A binder for this site, on a DUF309 domain-containing protein from Hyphomicrobiales, faced a mixed chemical problem: it had to cover aromatic and aliphatic side chains while accommodating both acidic and basic neighbours.

Target sequence: MGAADFPLPDYRHIPGRNERPAEGAFAGVKATAPAVTSSGTAGDNTAWCYGIRLLNEGYFWEAHEVLEQVWLNAPPNSRERRLVQAVIQLANGCLKETMDQPRARLRIADLCRAALEEAYPEGRSTRLMGLEKDVALRAAANLAEGRAPVRLIIECEI

Starting design, a 78-residue minibinder: MSEALRAILKALISEPGKKEFEKMLKKMSKAEAIAFLEALRKELEKMRKNGSEDIDFDEHFELFVFIDELLYQYKNQQ

Every structure and binding outcome described here came from computation, with no experimental measurement behind it.

## Mutant 1: positions 61 and 64

With isoleucine in place of the binder's Phe61 and serine in place of Phe64, predicted affinity fell sharply. Phe61 had lain against the target's His64, Trp71, Gln85, Ile88 and Gln89; isoleucine no longer reached His64 or Gln85. Serine kept the target's Trp71 but lost Leu72. Shrinking both rings on the binder's fourth helix probably left this surface poorly covered, and the starting design was retained.

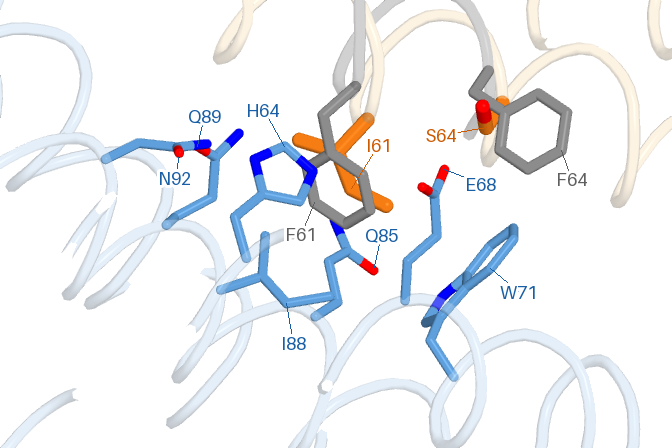
Isoleucine at 61 and serine at 64 near target His64, Trp71 and Ile88, with old side chains gray, new ones orange and target residues blue. Dashes in these pictures mark polar contacts in a single prediction; the text counts only contacts that most of the models share.

## Mutant 2: positions 64 and 68

Lysine in place of Phe64 and serine in place of Asp68 raised predicted affinity. Lysine gave up the target's Leu72 but still lay against Trp71 and formed a salt bridge with Glu68, a use of both its hydrocarbon stem and its charged tip. Serine replaced a salt bridge to the target's Arg81 with a hydrogen bond. Either substitution could have been responsible, and both were carried forward in the best design so far.

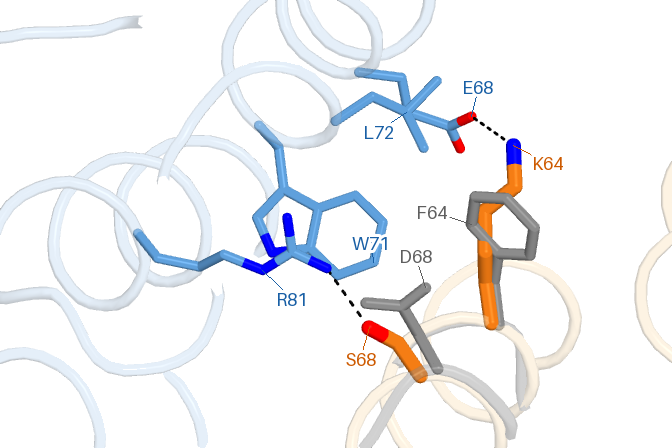
Lysine at 64 and serine at 68 beside target Glu68, Trp71, Leu72 and Arg81.

## Mutant 3: positions 49 and 69

Arginine in place of Lys49 and phenylalanine in place of Glu69 left predicted affinity about level. Both side chains at 49, in the third helix, only grazed the target. Phenylalanine lost the salt bridge to the target's Arg82 and found no lasting partner, suggesting that this bridge was dispensable. Neither substitution was kept.

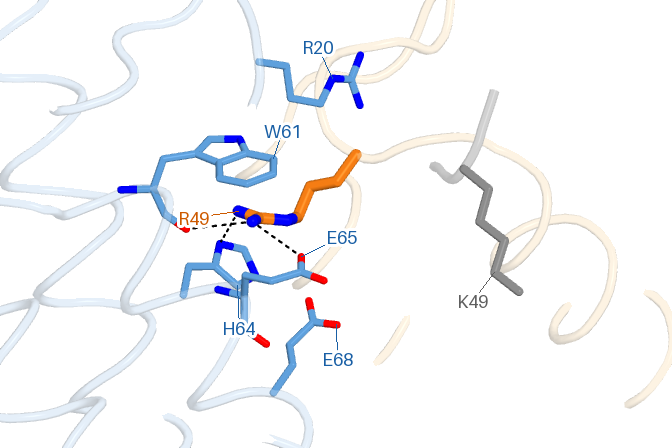
Arginine at 49 near target Arg20 and Glu65, with the old binder overlaid on the new pose.

## Mutant 4: positions 58 and 62

Predicted affinity held steady with asparagine in place of Asp58 and threonine in place of Glu62. The two acids had formed salt bridges with the target's Arg107, and Asp58 with Lys96 too. All were lost, but asparagine hydrogen-bonded to the target's Asn92, perhaps compensating. The pair was not adopted.

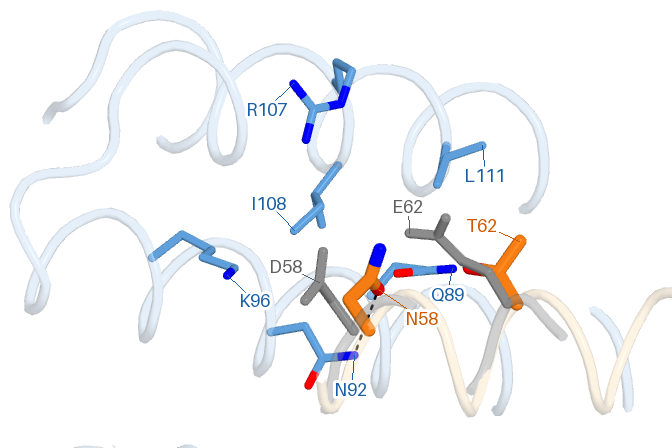
Asparagine at 58 and threonine at 62 near target Asn92, Lys96 and Arg107.

## Mutant 5: positions 58 and 61

Glutamate in place of Asp58 and tryptophan in place of Phe61 lowered predicted affinity. Both kept their predecessors' partners, but elsewhere the binder gained a hydrogen bond to the target's Gln89 and lost contacts with Arg20, Met99 and Leu111. The larger side chains may have nudged the binder out of position, and both were discarded.

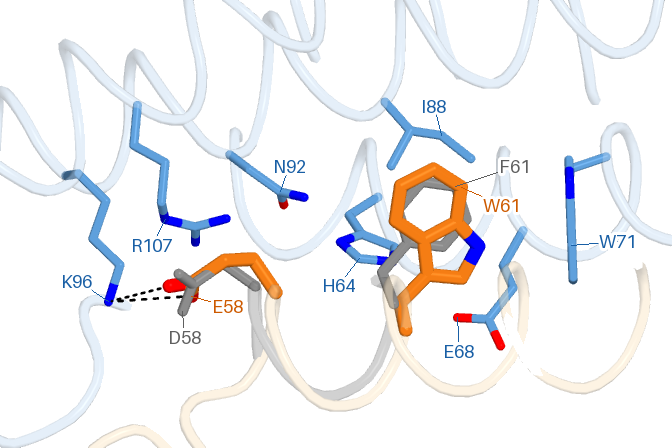
Glutamate at 58 and tryptophan at 61 among target His64, Trp71, Lys96 and Arg107.

## Mutant 6: positions 48 and 57

Tyrosine in place of Arg48 and glutamine in place of Phe57 made little difference to predicted affinity. Tyrosine lost arginine's salt bridges to the target's Glu65 and Glu68, but also removed a positive charge near Arg20. Glutamine left the target patch of Pro15, Asn92, Leu95, Lys96 and Met99 and hydrogen-bonded to Glu65 and the Trp61 backbone. Gains and losses may have balanced; neither substitution was retained.

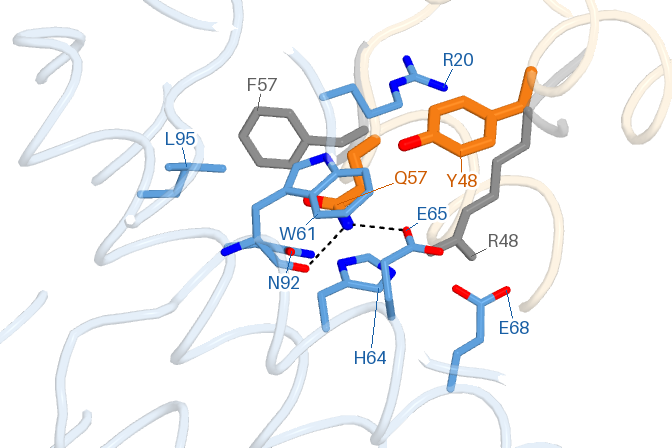
Tyrosine at 48 and glutamine at 57 near target Arg20, Trp61, Glu65 and Leu95.

## Mutant 7: positions 62 and 72

Predicted affinity dropped steeply with proline in place of Glu62 and leucine in place of Tyr72. Proline lost the bridge to the target's Arg107, and leucine touched the target loop at Pro76 but no longer at Asn77. Since threonine had been tolerated without that bridge, proline's tendency to distort helices was a likelier cause, although leucine may have contributed. The mutant was set aside.

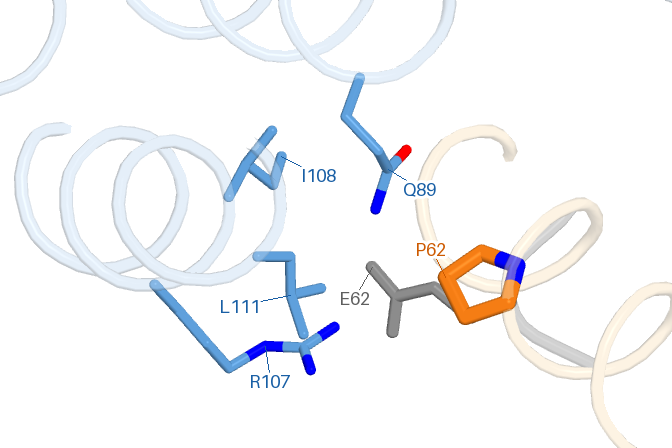
Proline at 62 near target Gln89, Arg107 and Leu111.

## Mutant 8: positions 48 and 65

Leucine in place of Arg48 and histidine in place of Val65 caused a large fall in predicted affinity. Leucine lost arginine's salt bridges, as tyrosine had without penalty. Histidine kept valine's contacts with the target's Trp71 and Gln85 and added hydrogen bonds to Arg82 and Gln85. The contacts did not explain the fall, though a polar ring may have fitted valine's space badly. Both were dropped.

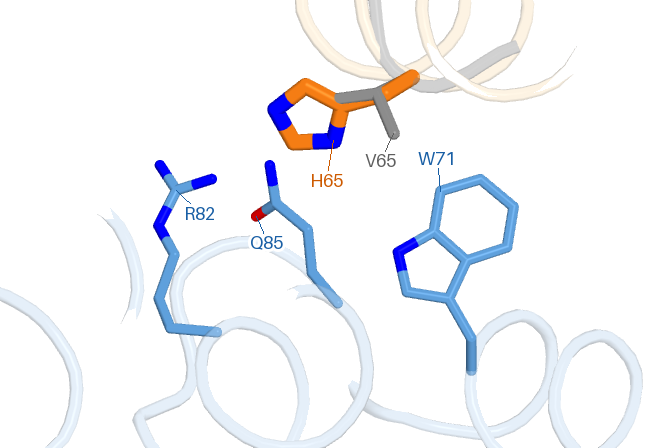
Histidine at 65 beside target Trp71, Arg82 and Gln85.

## Mutant 9: positions 56 and 57

With glutamate in place of Asp56 and tyrosine in place of Phe57, predicted affinity was essentially unchanged. The longer acid, in a binder loop, preserved the salt bridge to the target's Lys96. Tyrosine covered much the same patch as phenylalanine, exchanging the target's Met99 for Trp61. These conservative substitutions were not kept.

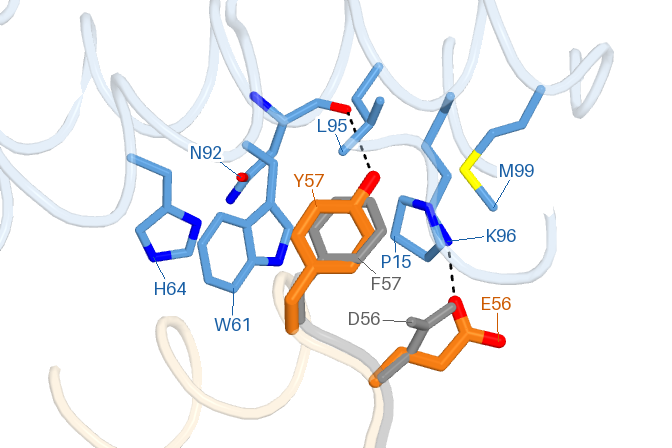
Glutamate at 56 and tyrosine at 57 near target Trp61, Leu95, Lys96 and Met99.

## Mutant 10: positions 49 and 57

Asparagine in place of Lys49 and methionine in place of Phe57 also left predicted affinity much as it was. Asparagine merely brushed the target's Glu23, while flexible methionine moved from phenylalanine's patch to the target's Trp61 and His64. Position 57 apparently had an alternative resting place. The best design so far stood.

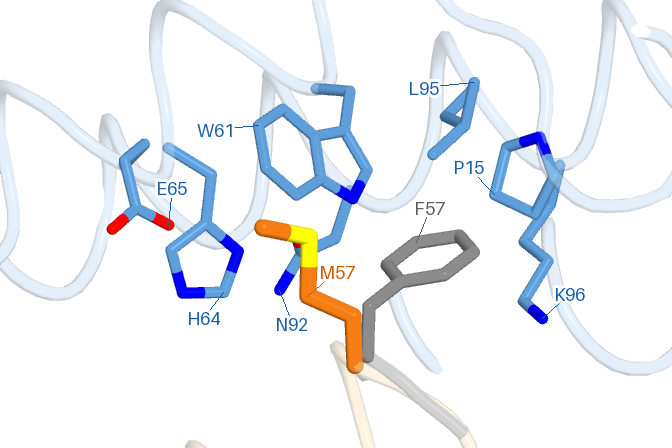
Methionine at 57 near target Trp61, His64 and Leu95.

## Mutant 11: positions 58 and 65

Predicted affinity fell with asparagine in place of Asp58 and tyrosine in place of Val65. Asparagine behaved as in mutant 4, which cast suspicion on tyrosine. Its ring hydrogen-bonded to the target's Arg82, but the binder's Glu62, Ser68 and Glu69 each lost a contact. As with histidine, bulk at 65 may have disturbed the fit, and the pair was rejected.

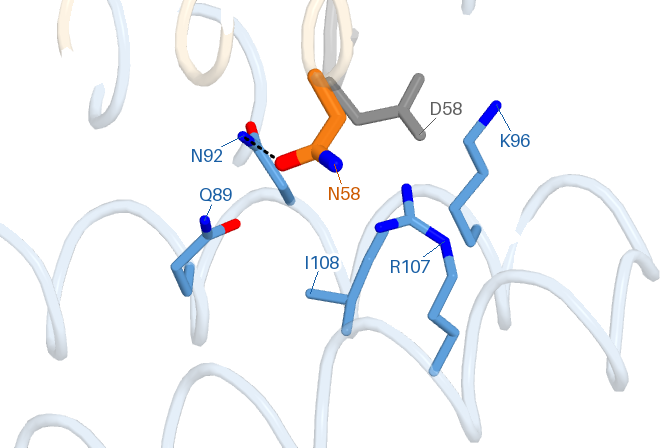
Asparagine at 58 near target Asn92, Lys96 and Arg107.

## Mutant 12: positions 51 and 68

Tryptophan in place of Gly51 and methionine in place of Ser68 produced no clear shift in predicted affinity. From a binder loop, tryptophan reached the target's Pro15 and Arg20. Methionine traded the hydrogen bond to the target's Arg81 for contact with Leu72. The added nonpolar surface brought no evident net benefit and was not retained.

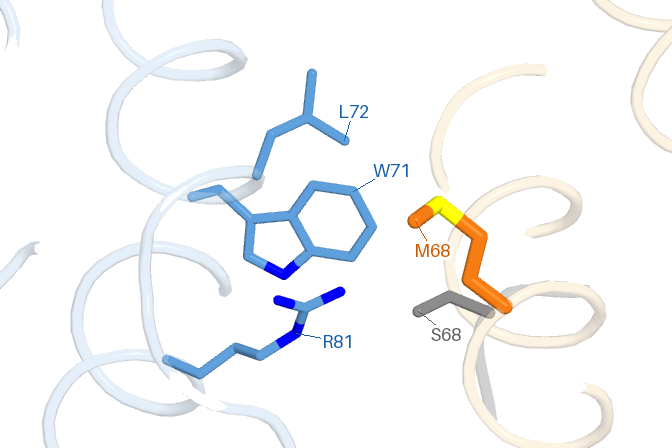
Methionine at 68 beside target Trp71, Leu72 and Arg81.

## Mutant 13: positions 49 and 61

With arginine in place of Lys49 and alanine in place of Phe61, predicted affinity plunged. Alanine kept only the target's Trp71 from phenylalanine's broad set of partners, while arginine now reached the target's Trp61, His64 and Glu65. Because the same arginine had been tolerated in mutant 3, the missing ring was the probable cause. The mutant was discarded.

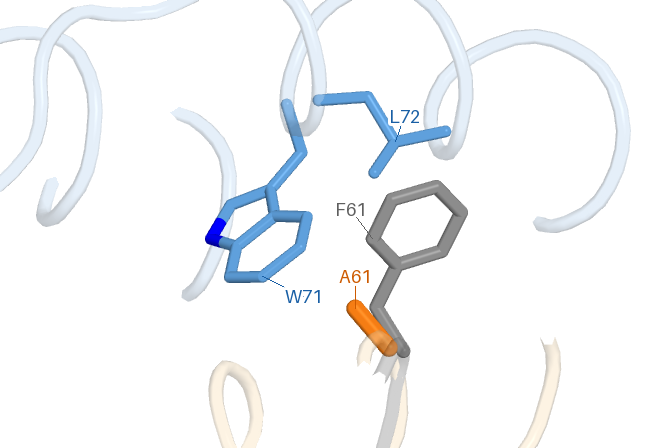
Alanine at 61 near target Trp71 and Leu72, with the old binder overlaid on the new pose.

## Mutant 14: positions 49 and 57

Glutamate in place of Lys49 and arginine in place of Phe57 left predicted affinity roughly unchanged. Glutamate scarcely met the target. Arginine turned toward the target's Trp61 and His64 and formed a salt bridge with Glu65, while the binder's Arg48 lost its own bridge to that acid. One pairing seemed to replace another, and neither substitution was kept.

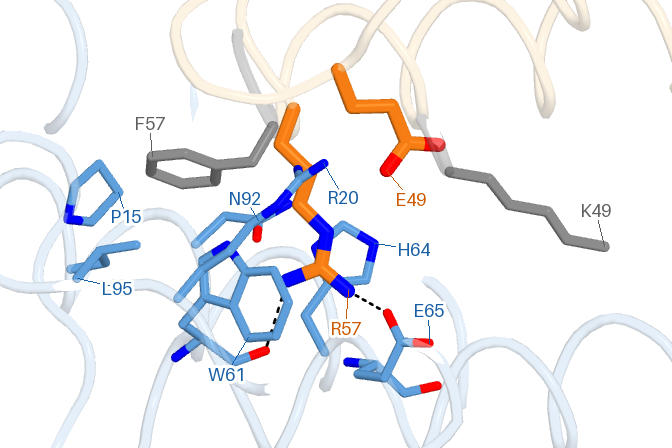
Glutamate at 49 and arginine at 57 near target Arg20, Trp61, His64 and Glu65.

## Mutant 15: positions 36 and 69

Predicted affinity rose with leucine in place of Phe36 and aspartate in place of Glu69. Neither residue at 36, in the third helix, made lasting contact with the target, and the shorter acid kept the salt bridge to the target's Arg82. These contacts did not explain the gain, though altered packing within the binder was possible. Both substitutions joined the best design so far.

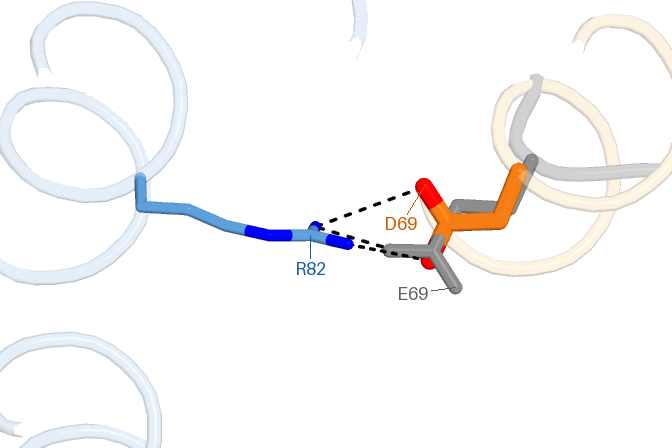
Aspartate at 69 beside target Arg82.

## Mutant 16: positions 49 and 62

Alanine in place of Lys49 and arginine in place of Glu62 reduced predicted affinity. Alanine lost contacts with the target's Arg20 and Glu23. Arginine brought a positive charge close to the target's Arg107, and the binder's Asp58 lost both its salt bridges. Repulsion plausibly explained why this mutant fared worse than the one with neutral threonine. It was not adopted.

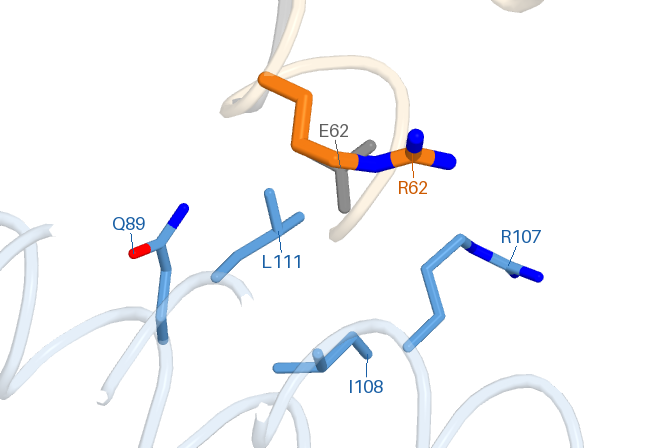
Arginine at 62 near target Arg107 and Leu111.

## What the predictions favored

The best design overall was mutant 15, which carried Leu36, Lys64, Ser68 and Asp69. It had a confidently modelled interface and higher predicted affinity than the start.

Final sequence: MSEALRAILKALISEPGKKEFEKMLKKMSKAEAIALLEALRKELEKMRKNGSEDIDFDEHFELKVFISDLLYQYKNQQ

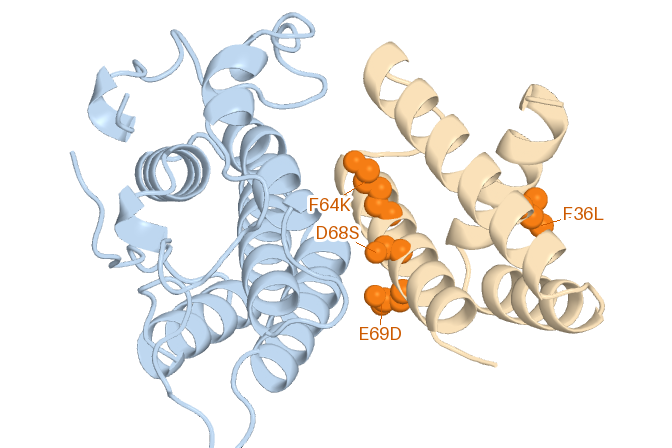
The final complex, with the target pale blue, the binder pale orange and side chains differing from the start as orange spheres.

The predictions favored a fourth helix with phenylalanine at 61 and compact valine at 65, both against the target's Trp71. Around them, the favored combination placed lysine at 64 near the target's Glu68, serine at 68 near Arg81 and aspartate at 69 near Arg82, with leucine at 36 away from the interface. Acidic or neutral polar side chains at 58 and 62 suited the target's basic Lys96 and Arg107, while binder positions 49 and 57 accepted varied chemistry.

The substitutions to avoid, each tested only as part of a pair, were smaller or larger side chains at 61, rings at 65, and proline or a positive charge at 62.